The starting design is a nanobody that rests all three of its CDR loops against a NosL family protein from Pseudomonadota.

Target sequence: MLTRRRLLIGLGVASLISVTGCGRRDESDLSCSPSPIDSGHDCAVCGMFVSHHPGPKGQVCLRHNRGQLNFCSTRDLFAWLLQPEASAQVAAVYVHDMAKTDWASPSDSAFIDAKSAYFVVGHGRTGAMGATLAPFGQLADAEAFVAEHGGRVLSYSDIDLDTLQNL

Starting nanobody: EVQLVESGGGLVQPGRSLTLSCAASGFTISLLSTGWYRQAPGKQRELVAAIHWLLTEYADSVKGRFTISRDNAKNSIYLQMNSLRPEDTALYYCARRDVFDPSKASVWGQGTQVTVSS

Modelled complex:
């Protein structure tokens, strides 16, 4: 089922010919929002209960109403995001802003859009999987964290395999 | 293409040791949860050992006898199996764990047979 009136990309019907895999465009991608991680939710990568561990968490909203993935650490979040097949499945990515919540037991009300967050790597604090990335909504908060715990600030798009292997 | 290739299986006597190897291609083994599963005749496939970063996980039946390890430079994992018992006889599979259900695997090797008998 196509839901385009005059079409947001501005060009015609023919654009769908090459993408007829699943049949229709999924508008539910526009409704992604962070959701609470309850005590029964498992990490998508390691299988541990997400809420039982300290440090910032990650969440992915999947395209096409396929639900969400929860991650016990930002390290596991990026380990999954960097897989070749991940980008086609992702509608939104969320991380805890650690300026707005407690490291030992983060609150899900602190979730922010990961793509616009600042990440501190090489710092002295540990999360569920040991060394991890500390996310912040504001650059100044990330810099304050570096002053206290060490490390350096990266943007979302700077995080690559080498980043994760050298945490 | 993602591949996992096991080696190192064979026939051994009880109490002896064996090392299994698994080489990965098409993904970076250090980033994801990988491990060893086994299937004895007439039984369901079960997790034996898994490794994810610095964390390891073992089935109770092998804890203290088996050790999983990883060599990032060779993109490989290993299973050191000591004090082997007849009940360890099985086809051993290297696997990458599934993102949606970590009790399952998304990628399997072909398997390598381990037979422990007198």
């Amino acid at each position: 089922m196509l839901t385009r009136r005059r079409l947001l990309i501005g060009l015609g019907v023919a654009s769908l010919i090459s993408v007829t895999g699943c049949g229709r465009r999924d508008e539910s991608d526009l409704s992604c929002s962070p959701s609470p991680i309850d005590s029964g939710h498992d990490c998508a990568v390691c299988g541990m209960f997400v809420s039982h561990h300290p440090g910032p968490k990650g969440q992915v909203c999947l395209r096409h109403n396929r639900g969400q993935l929860n991650f016990c650490s930002t390290r596991d979040l990026f380990a999954w995001l960097l897989q070749p097949e991940a980008s086609a499945q992702v509608a939104a990515v969320y991380v805890h802003d650690m300026a707005k919540t407690d490291w030992a037991s983060p609150s899900d009300s602190a979730f922010i859009d990961a793509k616009s967050a600042y990440f501190v790597v090489g710092h002295g604090r540990t999360g569920a999987m040991g060394a991890t990335l500390a996310p912040f909504g504001q650059l100044a908060d990330a810099e304050a964290f570096v002053a206290e715990h060490g490390g350096r600030v990266l943007s979302y798009s700077d995080i690559d395999l080498d980043t994760l292997q050298n945490l | 293409e993602v591949q996992l290739v096991e080696s190192g299986g064979g026939l051994v006597q009880p109490g002896r040791s064996l090392t299994l190897s698994c080489a990965a291609s098409g993904f970076t083994i250090s980033l994801l949860s990988t491990g060893w599963y086994r299937q004895a005749p007439g039984k369901q496939r079960e997790l034996v050992a898994a490794i994810h970063w610095l964390l390891t996980e073992y089935a109770d039946s092998v804890k203290g006898r088996f050790t999983i390890s990883r060599d990032n430079a060779k993109n490989s994992i290993y299973l050191q199996m000591n004090s082997l018992r007849p009940e360890d006889t099985a086809l051993y599979y290297c696997a990458r764990r599934d993102v949606f259900d970590p009790s399952k695997a998304s990628v399997w090797g072909q398997g390598t047979q381990v037979t422990v008998s007198s």

Numbering runs sequentially along each chain, not by an antibody scheme. In CDR1, L31 lies against the target's helical L161 and L164, and L32 against its Q83. In CDR2, H52 and W53 cover the target's R75, D76 and M129. In CDR3, R96 forms a salt bridge with target E85, while V99 and F100 meet a hydrophobic patch that includes target L62, L69 and W80.

All structures and binding changes here are computed predictions, not observations.

## Round 1: T28N

The binder's T28, in CDR1, only grazes target L161 and Q165. Is binding better after T28N, or not?

Prediction: Better, yes, and this becomes the running best. N28 settles against target L161 and the pose shifts, letting binder W53 hydrogen-bond to target D76, and binder R97 to the backbone of target A44. The gain may owe as much to this reseating as to asparagine itself.

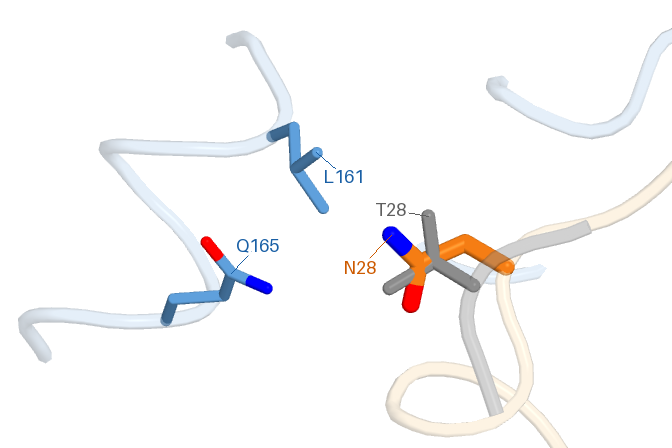
T28N beside target L161 and Q165, with the old side chain gray, the new one orange and target residues blue. Throughout, dashed lines are the polar contacts of just the one model drawn; the description keeps to bonds found in a majority of the models.

## Round 2: L32F and R97K

The binder's L32 touches target Q83. Its R97, in CDR3, forms a salt bridge with target D42 and hydrogen-bonds to the backbone of target A44 and V45. What do L32F and R97K do to the strength of the complex?

Prediction: They weaken it greatly, leaving no reliable pose. Lysine keeps the charge but lacks arginine's broad hydrogen-bonding head, while phenylalanine adds bulk. Either could be responsible.

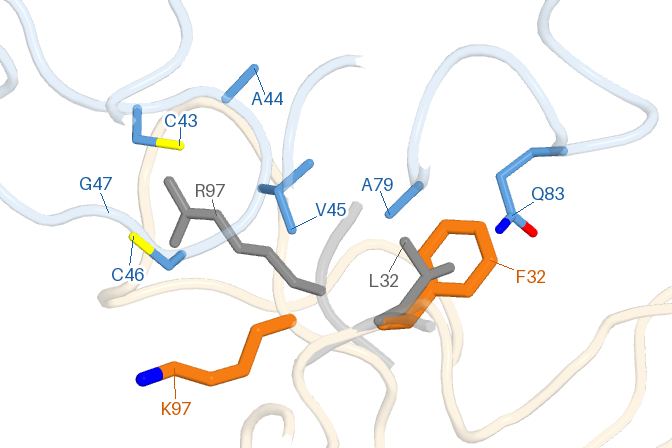
R97K and L32F laid onto the earlier pose, near target A44, V45, C46 and Q83.

## Round 3: H52N

The binder's H52 hydrogen-bonds to target D76 and nestles against V45 and M129. Is the H52N variant an improvement over the running best?

Prediction: No, it's a big step backward, with no convincing placement on the target. Asparagine can also form hydrogen bonds, so the site probably depends on the reach and shape of the histidine ring.

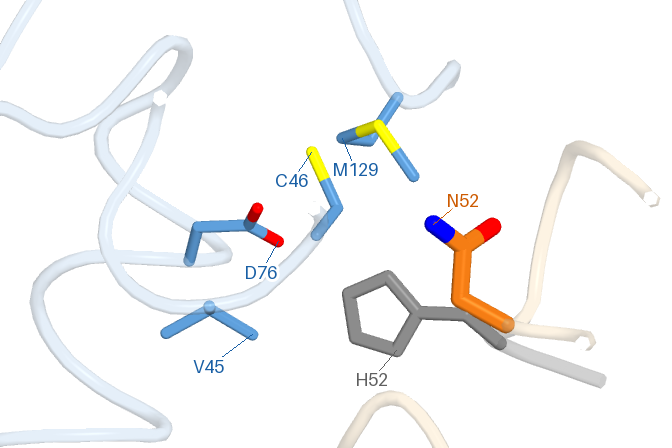
H52N among target V45, C46, D76 and M129.

## Round 4: V99L

In CDR3, V99 contacts target V45 and W80, and its backbone hydrogen-bonds to that tryptophan. Which direction does binding move with V99L?

Prediction: Sharply upward, giving a new running best. L99 keeps the hydrogen bond and lies across target W80, Q83 and E85. The pose shifts, bringing binder F100 onto target L62. Leucine's extra length probably fills space that valine cannot reach.

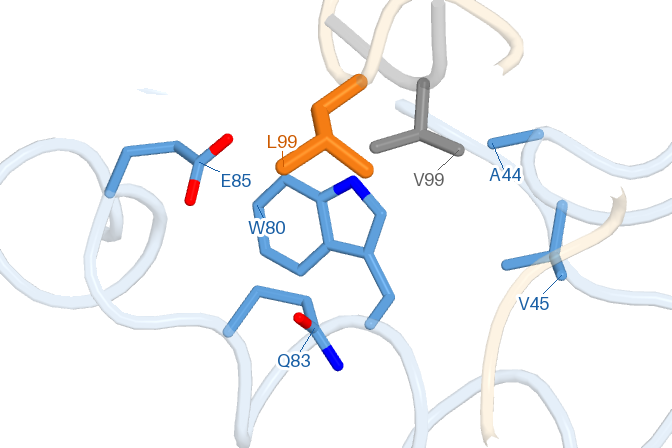
V99L with target V45, W80, Q83 and E85.

## Round 5: L31I

The binder's L31 sits in a hydrophobic patch formed by target A79, L82, L161 and L164. Is binding better after L31I, or not?

Prediction: Not better; about the same, so leucine stays. I31 retains target A79 and L161 but lets go of L82 and L164, which suggests that covering part of the patch is enough.

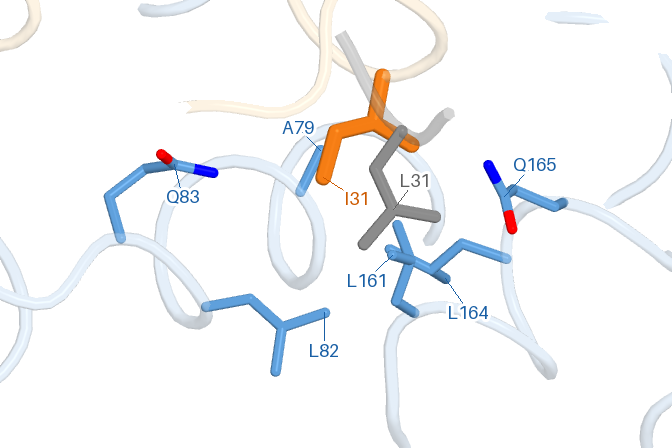
L31I facing target A79, L82, L161 and L164.

## Round 6: W53K

In CDR2, W53 rests on target R75, A79 and M129 and hydrogen-bonds to D76. What does W53K do to the strength of the complex?

Prediction: It weakens it. In a shifted pose, K53 still touches target R75 and M129 and hydrogen-bonds to the latter's backbone, but its positive charge sits close to the arginine's. Repulsion and the missing ring probably both count against it.

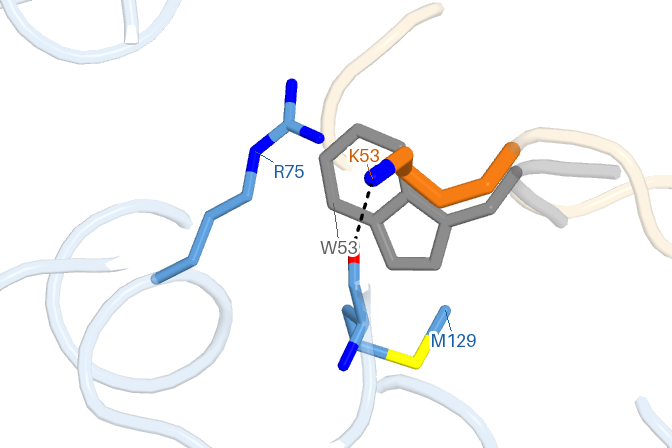
W53K near target R75 and M129, with the old binder laid onto the new pose.

## Round 7: L31R and L32K

In CDR1, L31 occupies the patch around target L161, and L32 leans on target Q83. Does a variant with L31R and L32K improve on the running best?

Prediction: No, it falls far behind, and no dependable pose emerges. Burying charges against a largely hydrophobic surface is the likely cost, though the two substitutions cannot be separated.

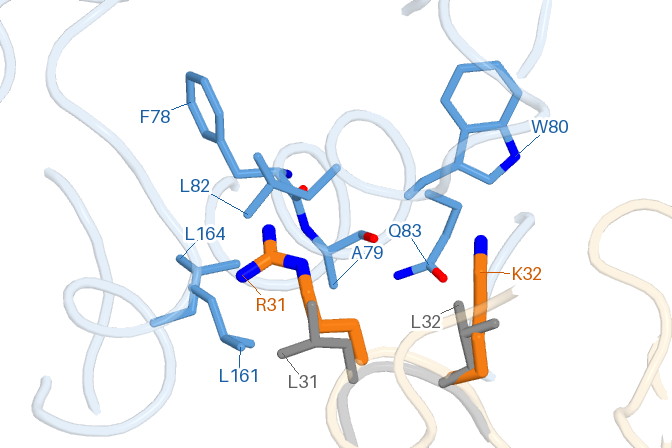
L31R and L32K laid onto the earlier pose, by target A79, Q83, L161 and L164.

## Round 8: L32F and S33M

The binder's L32 contacts target Q83, while its neighbor S33 just brushes target V45 and C46. Which way does binding move with L32F and S33M?

Prediction: Nowhere; it stays about flat, and neither is kept. F32 spans target V45, W80 and Q83, and M33 meets target C46, but binder R97 loses its hydrogen bonds to the backbone of target V45 and C46. The gains and losses may cancel.

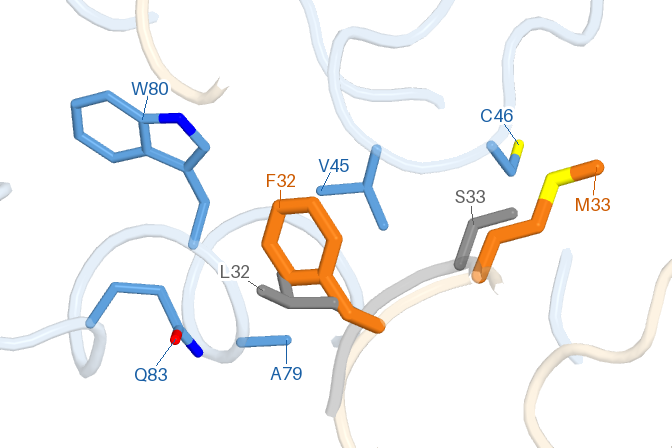
L32F and S33M alongside target V45, C46, W80 and Q83.

## Round 9: W53L

The binder's W53 offers a broad ring to target R75, A79 and M129, and a hydrogen bond to D76. Is binding better after W53L, or not?

Prediction: It's worse. L53 holds on to target R75 and M129 but loses A79 and the bond to D76. Since uncharged leucine falls short as lysine does, tryptophan's size and ring NH seem to matter.

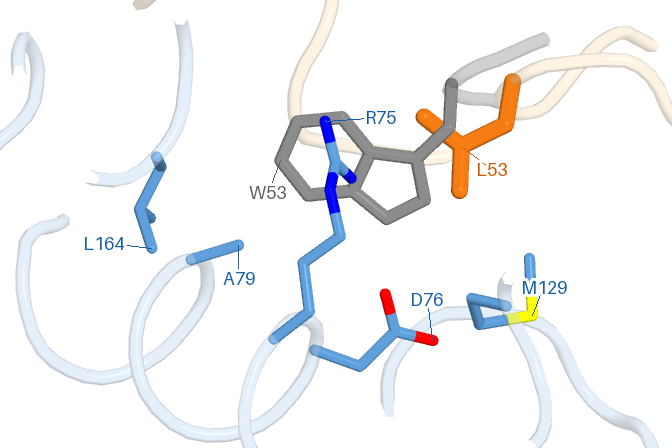
W53L with target R75, D76, A79 and M129.

## Round 10: L31W

Back in CDR1, L31 fits among target A79, L82, L161 and L164. What does L31W do to the strength of the complex?

Prediction: It weakens it severely. W31 contacts target L161, L164 and Q165 but leaves A79 and L82, and binder S30 loses its hydrogen bond to target Q165. The ring appears too large to sit where leucine or isoleucine does.

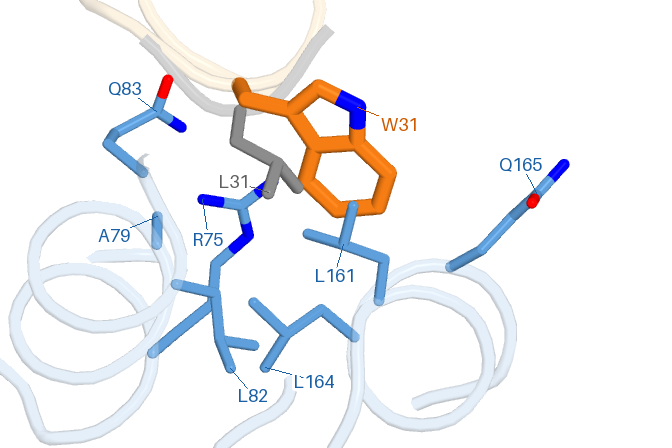
L31W against target A79, L82, L161, L164 and Q165.

## Round 11: T34I and L54G

Neither T34 in CDR1 nor L54 in CDR2 makes lasting contact with the target. Is the variant with T34I and L54G an improvement over the running best?

Prediction: Yes, an improvement, and both carry forward. The new residues make no steady contact either. Elsewhere, binder L32, F100 and P102 pick up target V45, A86 and L69 respectively, while binder R97 loses hydrogen bonds to the target's backbone. The loops may settle differently, but the contacts give no clear explanation.

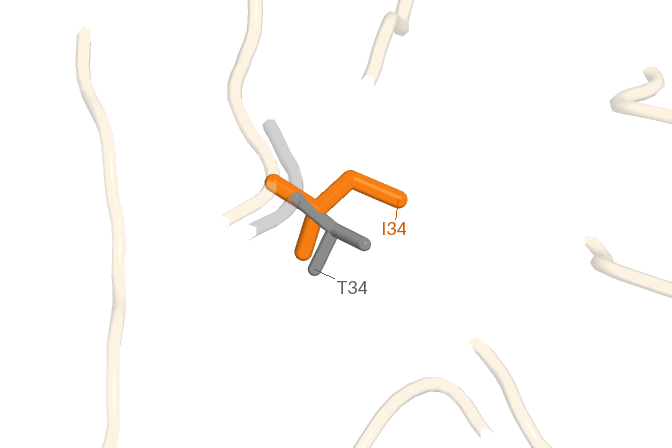
T34I, with no target residue close enough to be drawn.

## Round 12: I29A and L31V

In CDR1, I29 has no consistent partner on the target, while L31 touches target A79, L82, L161 and L164. Which direction does binding move with I29A and L31V?

Prediction: Upward, so both join the running best. A29 stays off the interface, and V31 keeps target A79 and L161. Binder N28 gains contact with target L161, and framework residue V2 with target E85. Smaller side chains may let the loop sit closer, though neither substitution can take the credit alone.

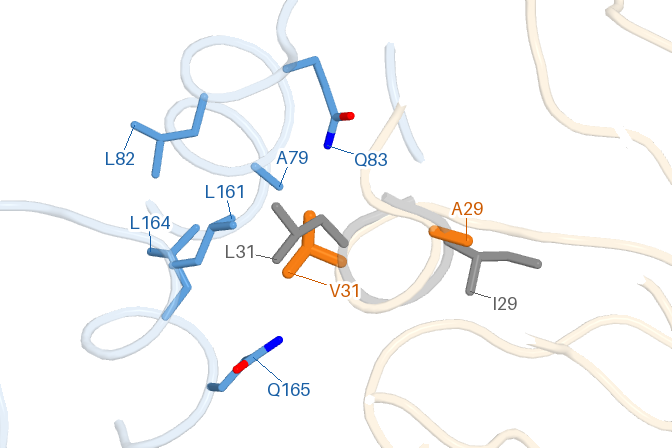
L31V and I29A, with target A79, L82, L161 and L164.

## Round 13: R97Y

By now the binder's R97 only skims the target loop from A44 to G47. Is binding better after R97Y, or not?

Prediction: It's much worse, and the nanobody finds no settled position. Such light contacts don't explain so large a loss. A rigid ring may crowd the target loop, or arginine may help shape CDR3.

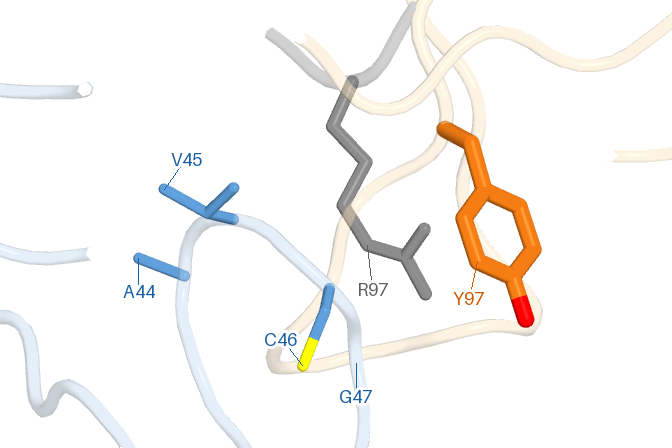
R97Y laid onto the earlier pose, beside target A44, V45, C46 and G47.

## Round 14: F27Y and L55D

F27 in CDR1 lightly touches target Q83, P84 and E85, and L55 in CDR2 rests on target M129. What do F27Y and L55D do to the strength of the complex?

Prediction: They weaken it drastically, leaving the pose uncertain. Aspartate is a poor partner for methionine's nonpolar side chain, and tyrosine's hydroxyl may lack room. Either or both could explain the loss.

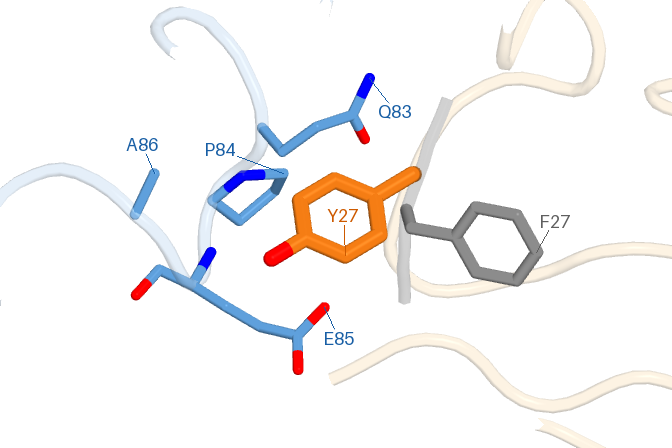
F27Y laid onto the earlier pose, near target Q83, P84, E85 and A86.

## Round 15: F27L and L32R

The binder's F27 sits at the fringe of target Q83, P84 and E85, while its L32 now contacts target V45, A79 and Q83. Do F27L and L32R improve on the running best?

Prediction: No, they are a major step backward, with no trustworthy pose. Arginine probably brings charge into a mostly nonpolar site, and removing the ring at binder position 27 may also unsettle CDR1.

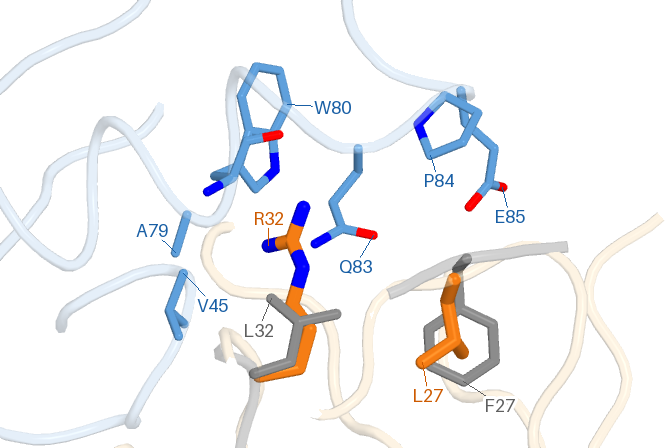
L32R and F27L laid onto the earlier pose, with target V45, A79, Q83 and P84.

## Round 16: L32Y and L99P

The binder's L32 lies among target V45, A79 and Q83. Its L99 covers target W80, Q83 and E85, with a backbone hydrogen bond to W80. Which way does binding move with L32Y and L99P?

Prediction: Steeply downward, and no clear binding arrangement remains. Tyrosine adds bulk and polarity, while proline restricts the backbone, so either could disrupt the fit around target Q83.

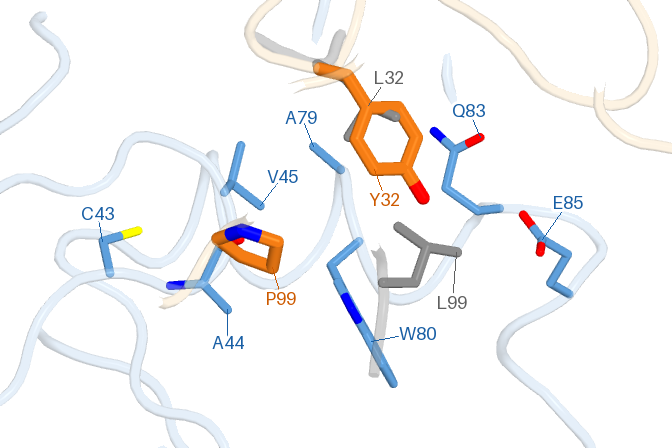
L99P and L32Y laid onto the earlier pose, by target V45, W80, Q83 and E85.

## Round 17: N28I and L99P

The binder's N28 touches target L161 and hydrogen-bonds through its backbone to target Q83. Its L99 holds target W80, Q83 and E85. Is binding better after N28I and L99P, or not?

Prediction: It's worse. I28 preserves asparagine's contacts, whereas P99 trades leucine's, including the hydrogen bond to target W80, for contact with target L69. That points toward proline, although it is not tested alone.

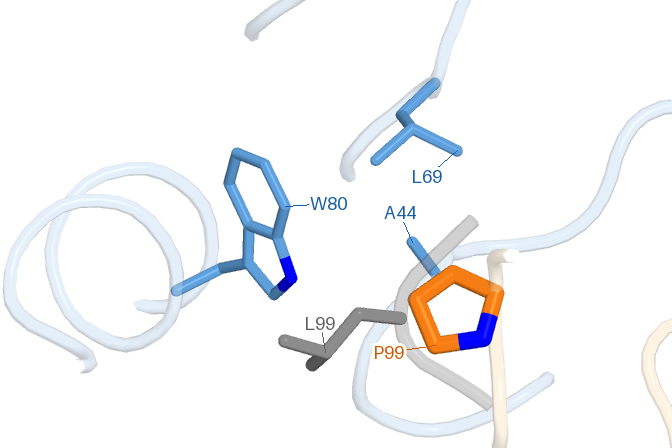
L99P near target A44, L69 and W80, with the old binder laid onto the new pose.

## Round 18: L32Y

Here the only change is at the binder's L32, tucked against target V45, A79 and Q83. What does L32Y do to the strength of the complex?

Prediction: It weakens it greatly, leaving no credible pose, so tyrosine alone could account for round 16. Phenylalanine is tolerated alongside S33M in round 8, which makes the hydroxyl a suspect, though the surrounding binder residues differ too.

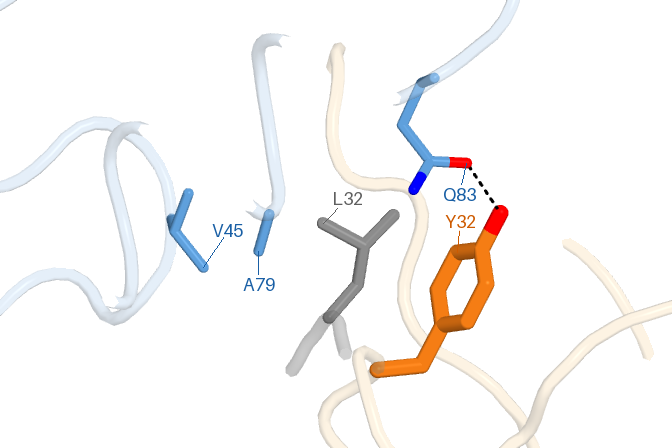
L32Y among target V45, A79 and Q83.

## What this target wants

The best design overall comes from round 12. It carries T28N, I29A, L31V, T34I, L54G and V99L, and is predicted to bind far better than the start.

Final nanobody: EVQLVESGGGLVQPGRSLTLSCAASGFNASVLSIGWYRQAPGKQRELVAAIHWGLTEYADSVKGRFTISRDNAKNSIYLQMNSLRPEDTALYYCARRDLFDPSKASVWGQGTQVTVSS

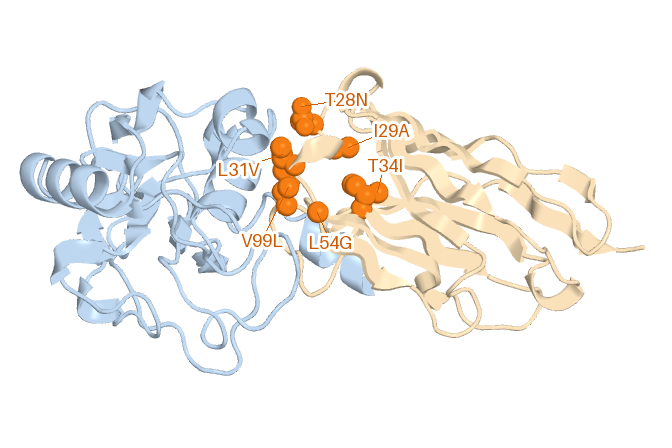
The final complex, with the target pale blue, the binder pale orange and side chains that differ from the start as orange spheres.

In CDR1, the predictions favor modest aliphatic side chains: valine, leucine or isoleucine at position 31 against target A79 and L161, and leucine at 32 against target V45, A79 and Q83. Asparagine is preferred to threonine at 28, and binder S30 adds a hydrogen bond to target Q165.

In CDR2, they favor rings that can also hydrogen-bond. H52 and W53 both engage target D76 and, with binder L55, surround target M129.

In CDR3, they favor leucine at 99 and phenylalanine at 100 around target W80, with binder R96 paired to target E85. Arginine is worth keeping at 97 despite its light contacts.

The predictions argue against tryptophan at binder position 31, tyrosine at 32 or 97, and giving up the rings at 52 or 53. Charges at 31, 32 or 55 and proline at 99 also look unfavorable, though that evidence comes only from paired substitutions.